# Fitting a helical minibinder to a bacterial β-sheet

How does a helix grip a surface with so few side chains to hold? This site, on a bacterial organic solvent tolerance-like N-terminal domain-containing protein, was built of strands linked by glycine-bearing loops. A binder had to contend with bare backbone lying among both greasy and polar side chains.

The target sequence: MKGMKTIFSVLPLMALGECTQHFGTTTCGPGQIQMLDVAGMVYIHDTTVIGETKINGTAHARNSQLNALELNGLGQFNQVLVKGAAKVVGYLEATQSQFNQLTVVAEQLLLDQTEVGPIRIQSHAGQGPVIWLKNGSHVKGNICFEGDKGTVKLNGGASISGQVINGQIIETSK

The 63-residue starting binder: MDEEAAEMLIDHLEELKDKIPFFPKEAKRRIRRIFGVFVKQLAKEFPGKKKRLKKAFKELKKQ

Structure prediction before any mutation:
Amino acid sequence: MKGMKTIFSVLPLMALGECTQHFGTTTCGPGQIQMLDVAGMVYIHDTTVIGETKINGTAHARNSQLNALELNGLGQFNQVLVKGAAKVVGYLEATQSQFNQLTVVAEQLLLDQTEVGPIRIQSHAGQGPVIWLKNGSHVKGNICFEGDKGTVKLNGGASISGQVINGQIIETSK
Amino acid sequence: MDEEAAEMLIDHLEELKDKIPFFPKEAKRRIRRIFGVFVKQLAKEFPGKKKRLKKAFKELKKQ
């Protein structure tokens, strides 16, 4: 067994993110973590999650990169990149964020200065779902309302490259 | 520090109250279950916060 002094003099510095948990609150960052599966109030900042992010409760995320996302509850994202599949059951507000694709079970979805791929809104009983696209937000694909007929509200230069399937578009002022 | 956790939960329940009307029914039920557990836990740990915690949670459940 040769000495440990010669083994790791050149290892790249790897930022290991840590999460702390205290009475139903999970706080992560800064750094990098392998996965996240928690319940309660979740605060993520300046973190990369390499694998799955699964949250049952509420998530406040900023300056972070996620892969696959499963959120059951409330999400408030700012400057977040979601590279993998994203599914939200509840409510999502995203600002200055990016999603490759987004599947939602929600009555409302608010995207502000946010770029997203295809959006699928899955069925629920009740009033038609509403998607707010604000301030230059852009959908790079279709918006598909797979249940009730929905409404997409555009303002502030927001746009959609694809079609709105089973829904209508309403442009609003400010 | 531990007492601050109860204040954070109270503030969070007030914020959540405004958004929960827009949740699907199943998500509302799940959220109430999850935060009900934490309300009970924190009320037991911090009896001086019990009334405020239960009031905030009751208002959330009305939504």

The binder met the site with two helices and their connecting loop. Every structure and verdict here came from computation, with no affinity measured. Each design was made from the running best and compared with it, and only improvements were carried forward.

## F22L

With F22L in place, the binder was predicted to bind about as well as before. At the end of helix 1, F22 had touched target Q108 and shared a backbone hydrogen bond with target E107. Leucine lost that bond but lay against target Y91 and Q108, perhaps an even trade.

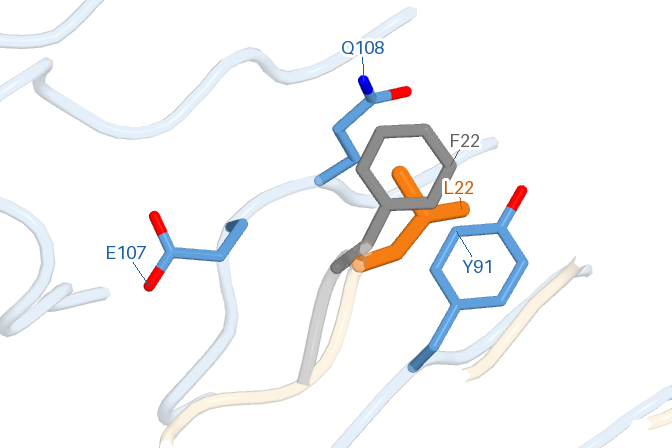
F22L beside target Y91, E107 and Q108, with the old side chain gray, the new one orange and target residues blue. In every panel, a dashed line is a polar contact in that particular model; a bond that most other predictions lack is treated as absent in the text.

## L9M, E15L and Q41E

Once L9M, E15L and Q41E were in the sequence, predicted affinity rose, giving a new running best. In helix 1, position 9 still rested on target M41, while L15 grazed target H60, L74 and Q76, where glutamate had grazed only H60. Position 41, in helix 2, made no lasting contact either way. Leucine may have suited the edge of target L74, but no substitution could be credited alone.

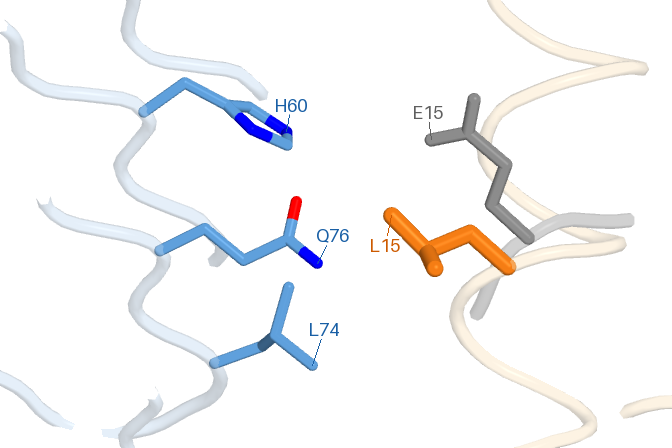
E15L with target H60, L74 and Q76.

## F23Y and E45N

The takeaway for F23Y and E45N was that modelled binding deteriorated sharply. The binder's loop residue F23 had lain across target G73, L74, G90 and Y91. Tyrosine kept those contacts and hydrogen-bonded to the backbone of G73 and L74. In helix 2, N45 still touched the target's own F23, although binder D2 and A5 lost hold of it. Accommodating the hydroxyl may have cost more than its bonds repaid, but E45N could have contributed.

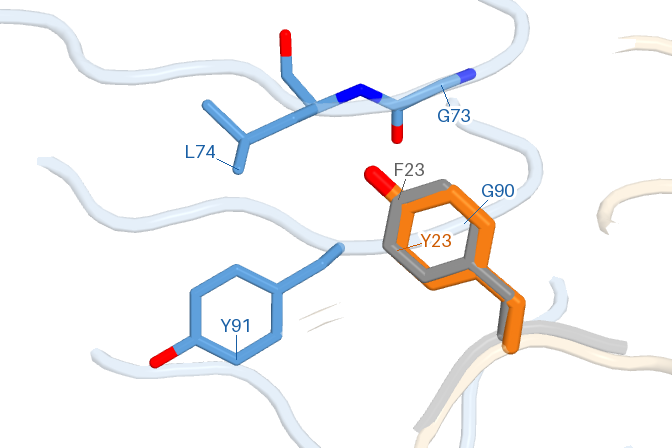
F23Y with target G73, L74, G90 and Y91.

## L15V, K19I and L42E

With L15V, K19I and L42E, the modelled complex seemed far more loosely bound, and the binder shifted position. V15 met target L74, while I19 touched target G73 and G90, giving up lysine's packing on L74 and Y91 and its salt bridge to E93. In helix 2, E42 let go of target F23. With so much rearranged, the blame could not be divided.

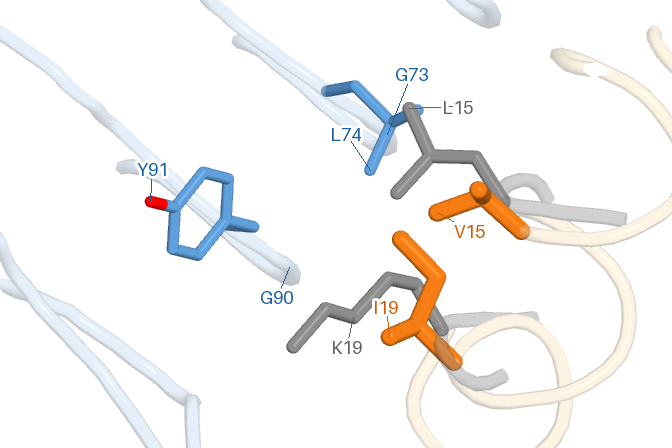
K19I and L15V near target G73, L74, G90 and Y91, with the old binder laid onto the new pose.

## F23L, A27P and F38L

Carrying F23L, A27P and F38L, the binder was expected to bind worse. L23 no longer reached target G73 or L74, and L38 kept target G24 but lost A39 and G40. Early in helix 2, P27 touched target G90 as well as V89. Flat rings probably covered these glycine loops better than leucines did, though proline may also have strained the helix.

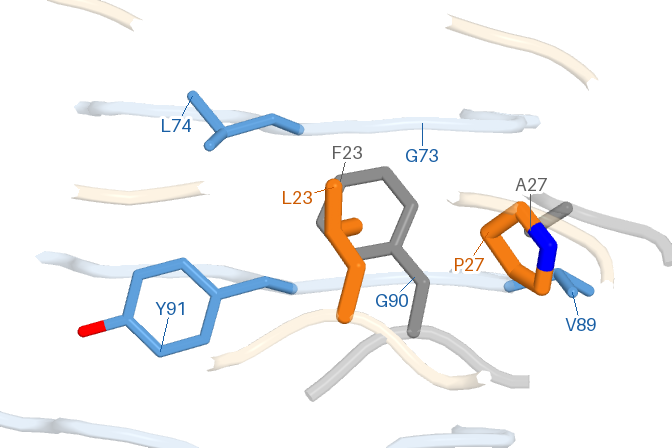
F23L and A27P with target G73, L74, V89, G90 and Y91.

## A27L

Once A27L was in, computed affinity was higher, and this design became the running best. Alanine had reached only target V89; leucine extended to N72 and G73 too, presumably filling space that a methyl group left open. The gain came even though binder K19 lost its salt bridge to target E93.

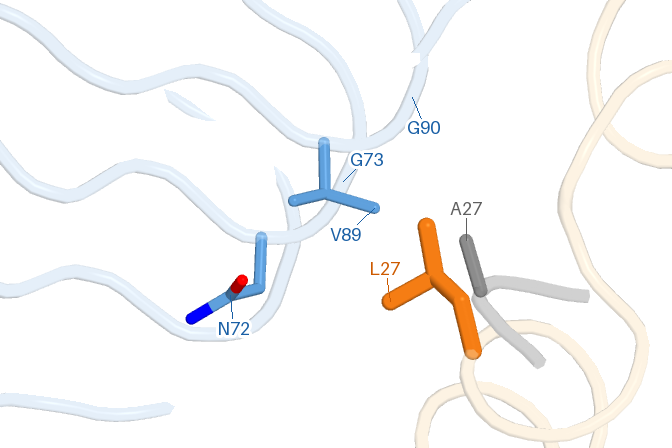
A27L with target N72, G73, V89 and G90.

## F22L alongside L27

For F22L in this new background, predicted binding held steady. Leucine exchanged packing against target E107 for contact with Q108 and a backbone hydrogen bond to H124. Position 22 again appeared not to need its ring.

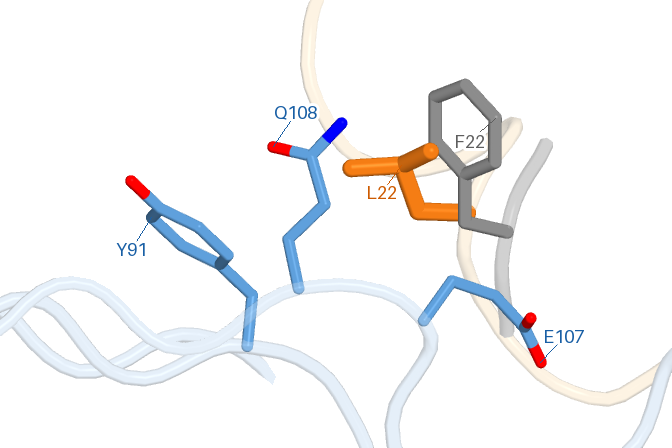
F22L with target Y91, E107 and Q108.

## F35N

With F35N, the predicted complex seemed looser. From helix 2, F35 had covered target G40, M41 and G57. Asparagine found no stable partner, and binder L16 slipped off target T58. A short polar amide was probably a poor replacement for a broad nonpolar face.

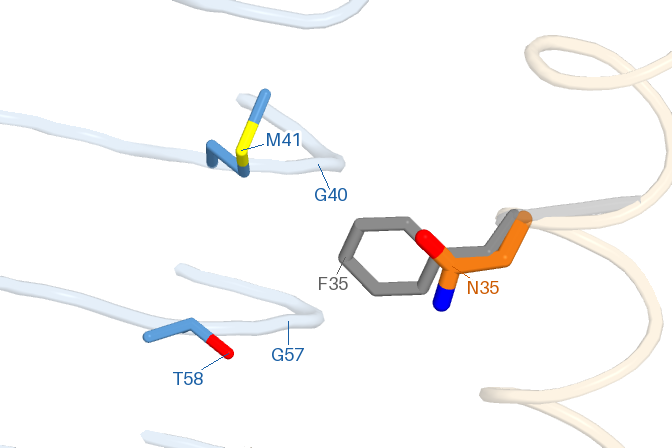
F35N with target G40, M41, G57 and T58.

## R30Q

With R30Q in place, the binder was predicted to hold the target about equally well. From helix 2, arginine had both leaned on target N56 and hydrogen-bonded to it. Glutamine kept only the packing, suggesting that the bond was dispensable.

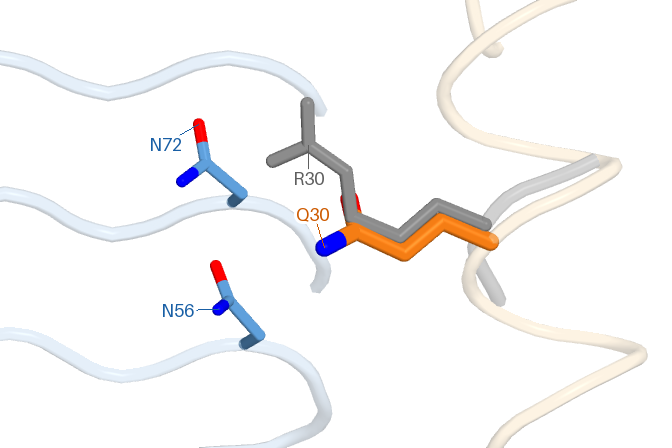
R30Q with target N56 and N72.

## K25Q and L42N

After K25Q and L42N, expected affinity was essentially unchanged. Position 25 in helix 2 had no settled contact before or after. N42 replaced leucine's packing on target F23 with a hydrogen bond to its backbone, which may have compensated, although binder A5 also lost touch with that residue.

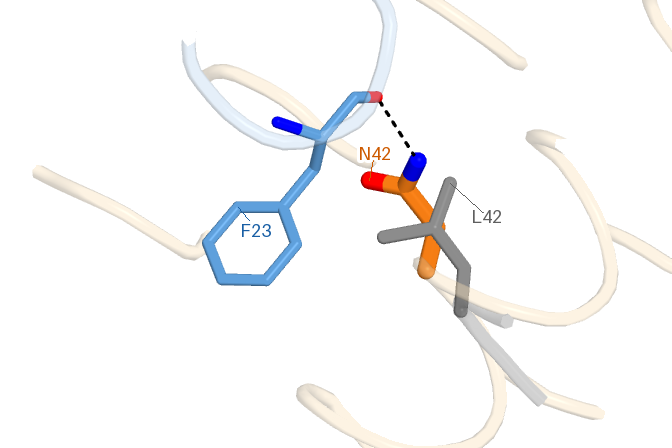
L42N with target F23.

## F23V

The message from F23V was that predicted binding deteriorated greatly. The binder's ring had spanned target G73 and G90; valine touched L74 and G90 instead. Other contacts reshuffled, with binder P24 leaving target V89 and binder R30 no longer packing against target N56. This substitution stood alone, so it pointed directly to position 23, where a small branched side chain apparently could not replace the ring.

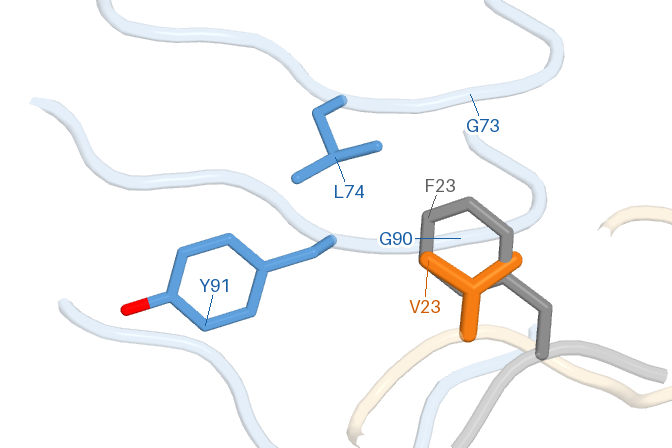
F23V with target G73, L74, G90 and Y91.

## A5V

With A5V, the modelled complex seemed more tightly bound, and the running best took on the valine. Early in helix 1, alanine had rested on target F23, whereas valine merely brushed target H22, F23, T25 and M41. That explained little. The benefit may have arisen elsewhere: binder M8 reached target M41, binder F35 reached target T58, and binder F23 gained a backbone hydrogen bond to target H124.

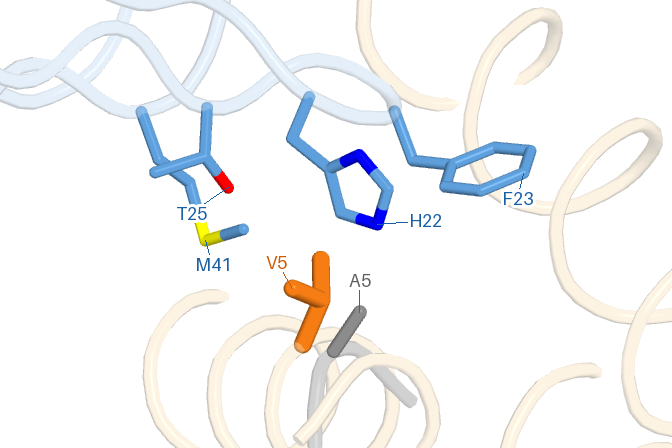
A5V with target H22, F23, T25 and M41.

## L16I and I34S

Given L16I and I34S, the binder was predicted to bind far worse. In helix 1, I16 kept target L74 but lost T58. In helix 2, S34 only skimmed target G40, where isoleucine had pressed against A39 and N56. Both helices lost packing, and either loss could have mattered.

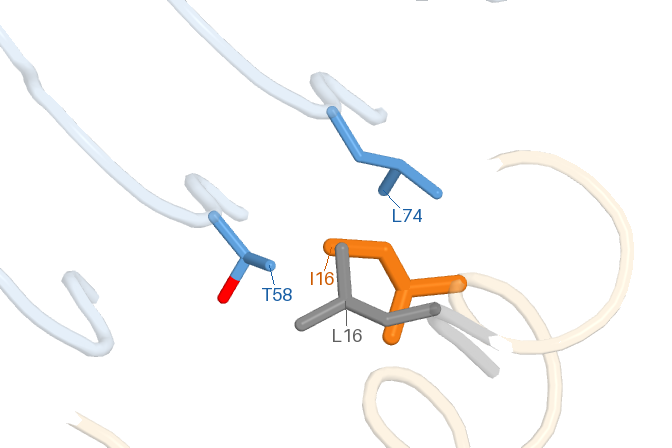
L16I with target T58 and L74.

## R30A

Once R30A was in the sequence, computed affinity was lower. Alanine lost both the hydrogen bond and the packing with target N56. Since glutamine had managed with packing alone, the likely requirement was a side chain long enough to reach.

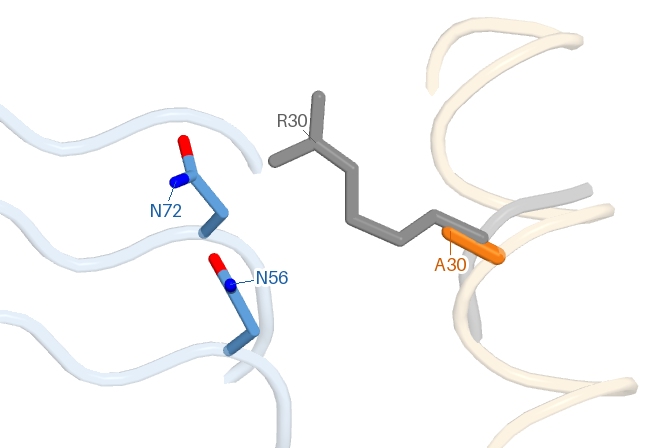
R30A with target N56 and N72.

## A43S

The takeaway for A43S was that modelled binding held steady. Neither residue at this helix 2 position engaged the target, so the added hydroxyl presumably had little to change.

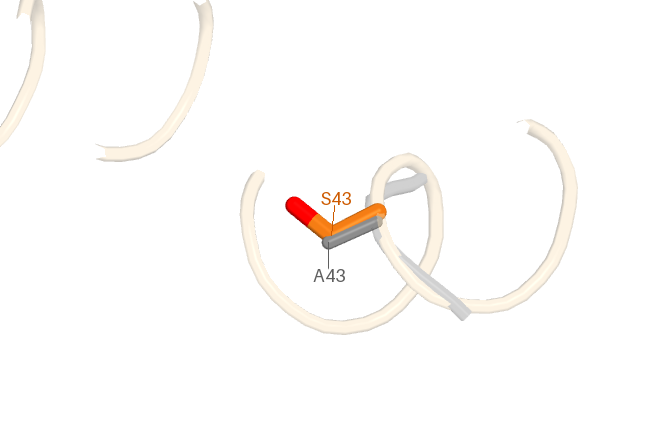
A43S, with no target residue close enough to be drawn.

## M9L and H12N

With M9L and H12N, the predicted complex seemed tighter, and both substitutions were kept. Position 9 returned to leucine, still against target M41. Nearby in helix 1, N12 gave up histidine's packing on target Y43, kept the hydrogen bonds to Y43 and T58, and added one to H60. The compact amide may have fitted this polar patch better, though its effect was not separated from that of M9L.

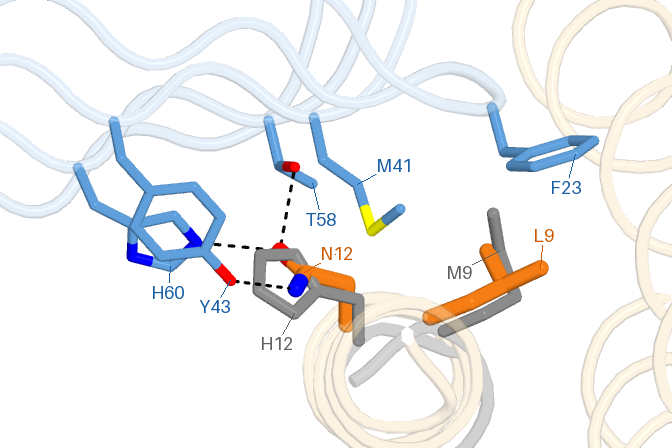
H12N and M9L with target F23, M41, Y43, T58 and H60.

## What the target asked of a binder

That design was the best overall, predicted to bind far better than the start, through a confidently modelled interface. It carried A5V, H12N, E15L, A27L and Q41E.

Its sequence: MDEEVAEMLIDNLELLKDKIPFFPKELKRRIRRIFGVFVKELAKEFPGKKKRLKKAFKELKKQ

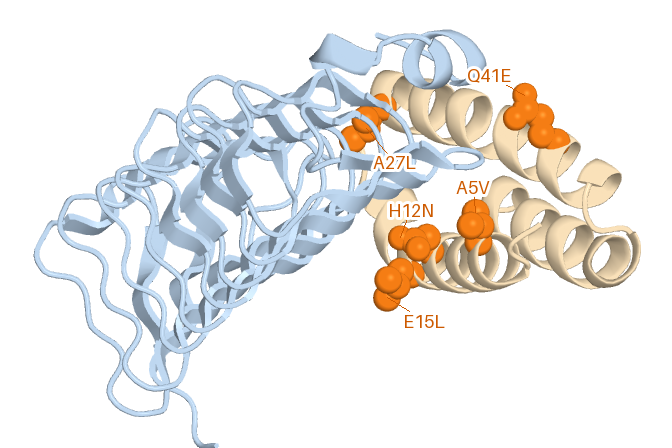
The whole final complex, with the target pale blue, the binder pale orange and side chains that differ from the start as orange spheres.

The predictions favored phenylalanine over the target's glycine loops: binder F23 on G73 and G90, F35 on G40 and G57, and, less certainly, F38 on G24 and G40. They preferred leucine to alanine at binder position 27, valine to alanine at 5, and enough length at 30 to reach target N56. Combined substitutions gave more tentative support to nonpolar L16 and I34, and to a hydrogen-bonding asparagine at 12, facing target Y43, T58 and H60.

Binder positions 22, 25 and 43 tolerated what was tried, and 42 accepted asparagine. What the predictions discouraged was shrinking the main packing residues or making them polar. An added hydrogen bond or salt bridge did not, by itself, ensure better predicted binding.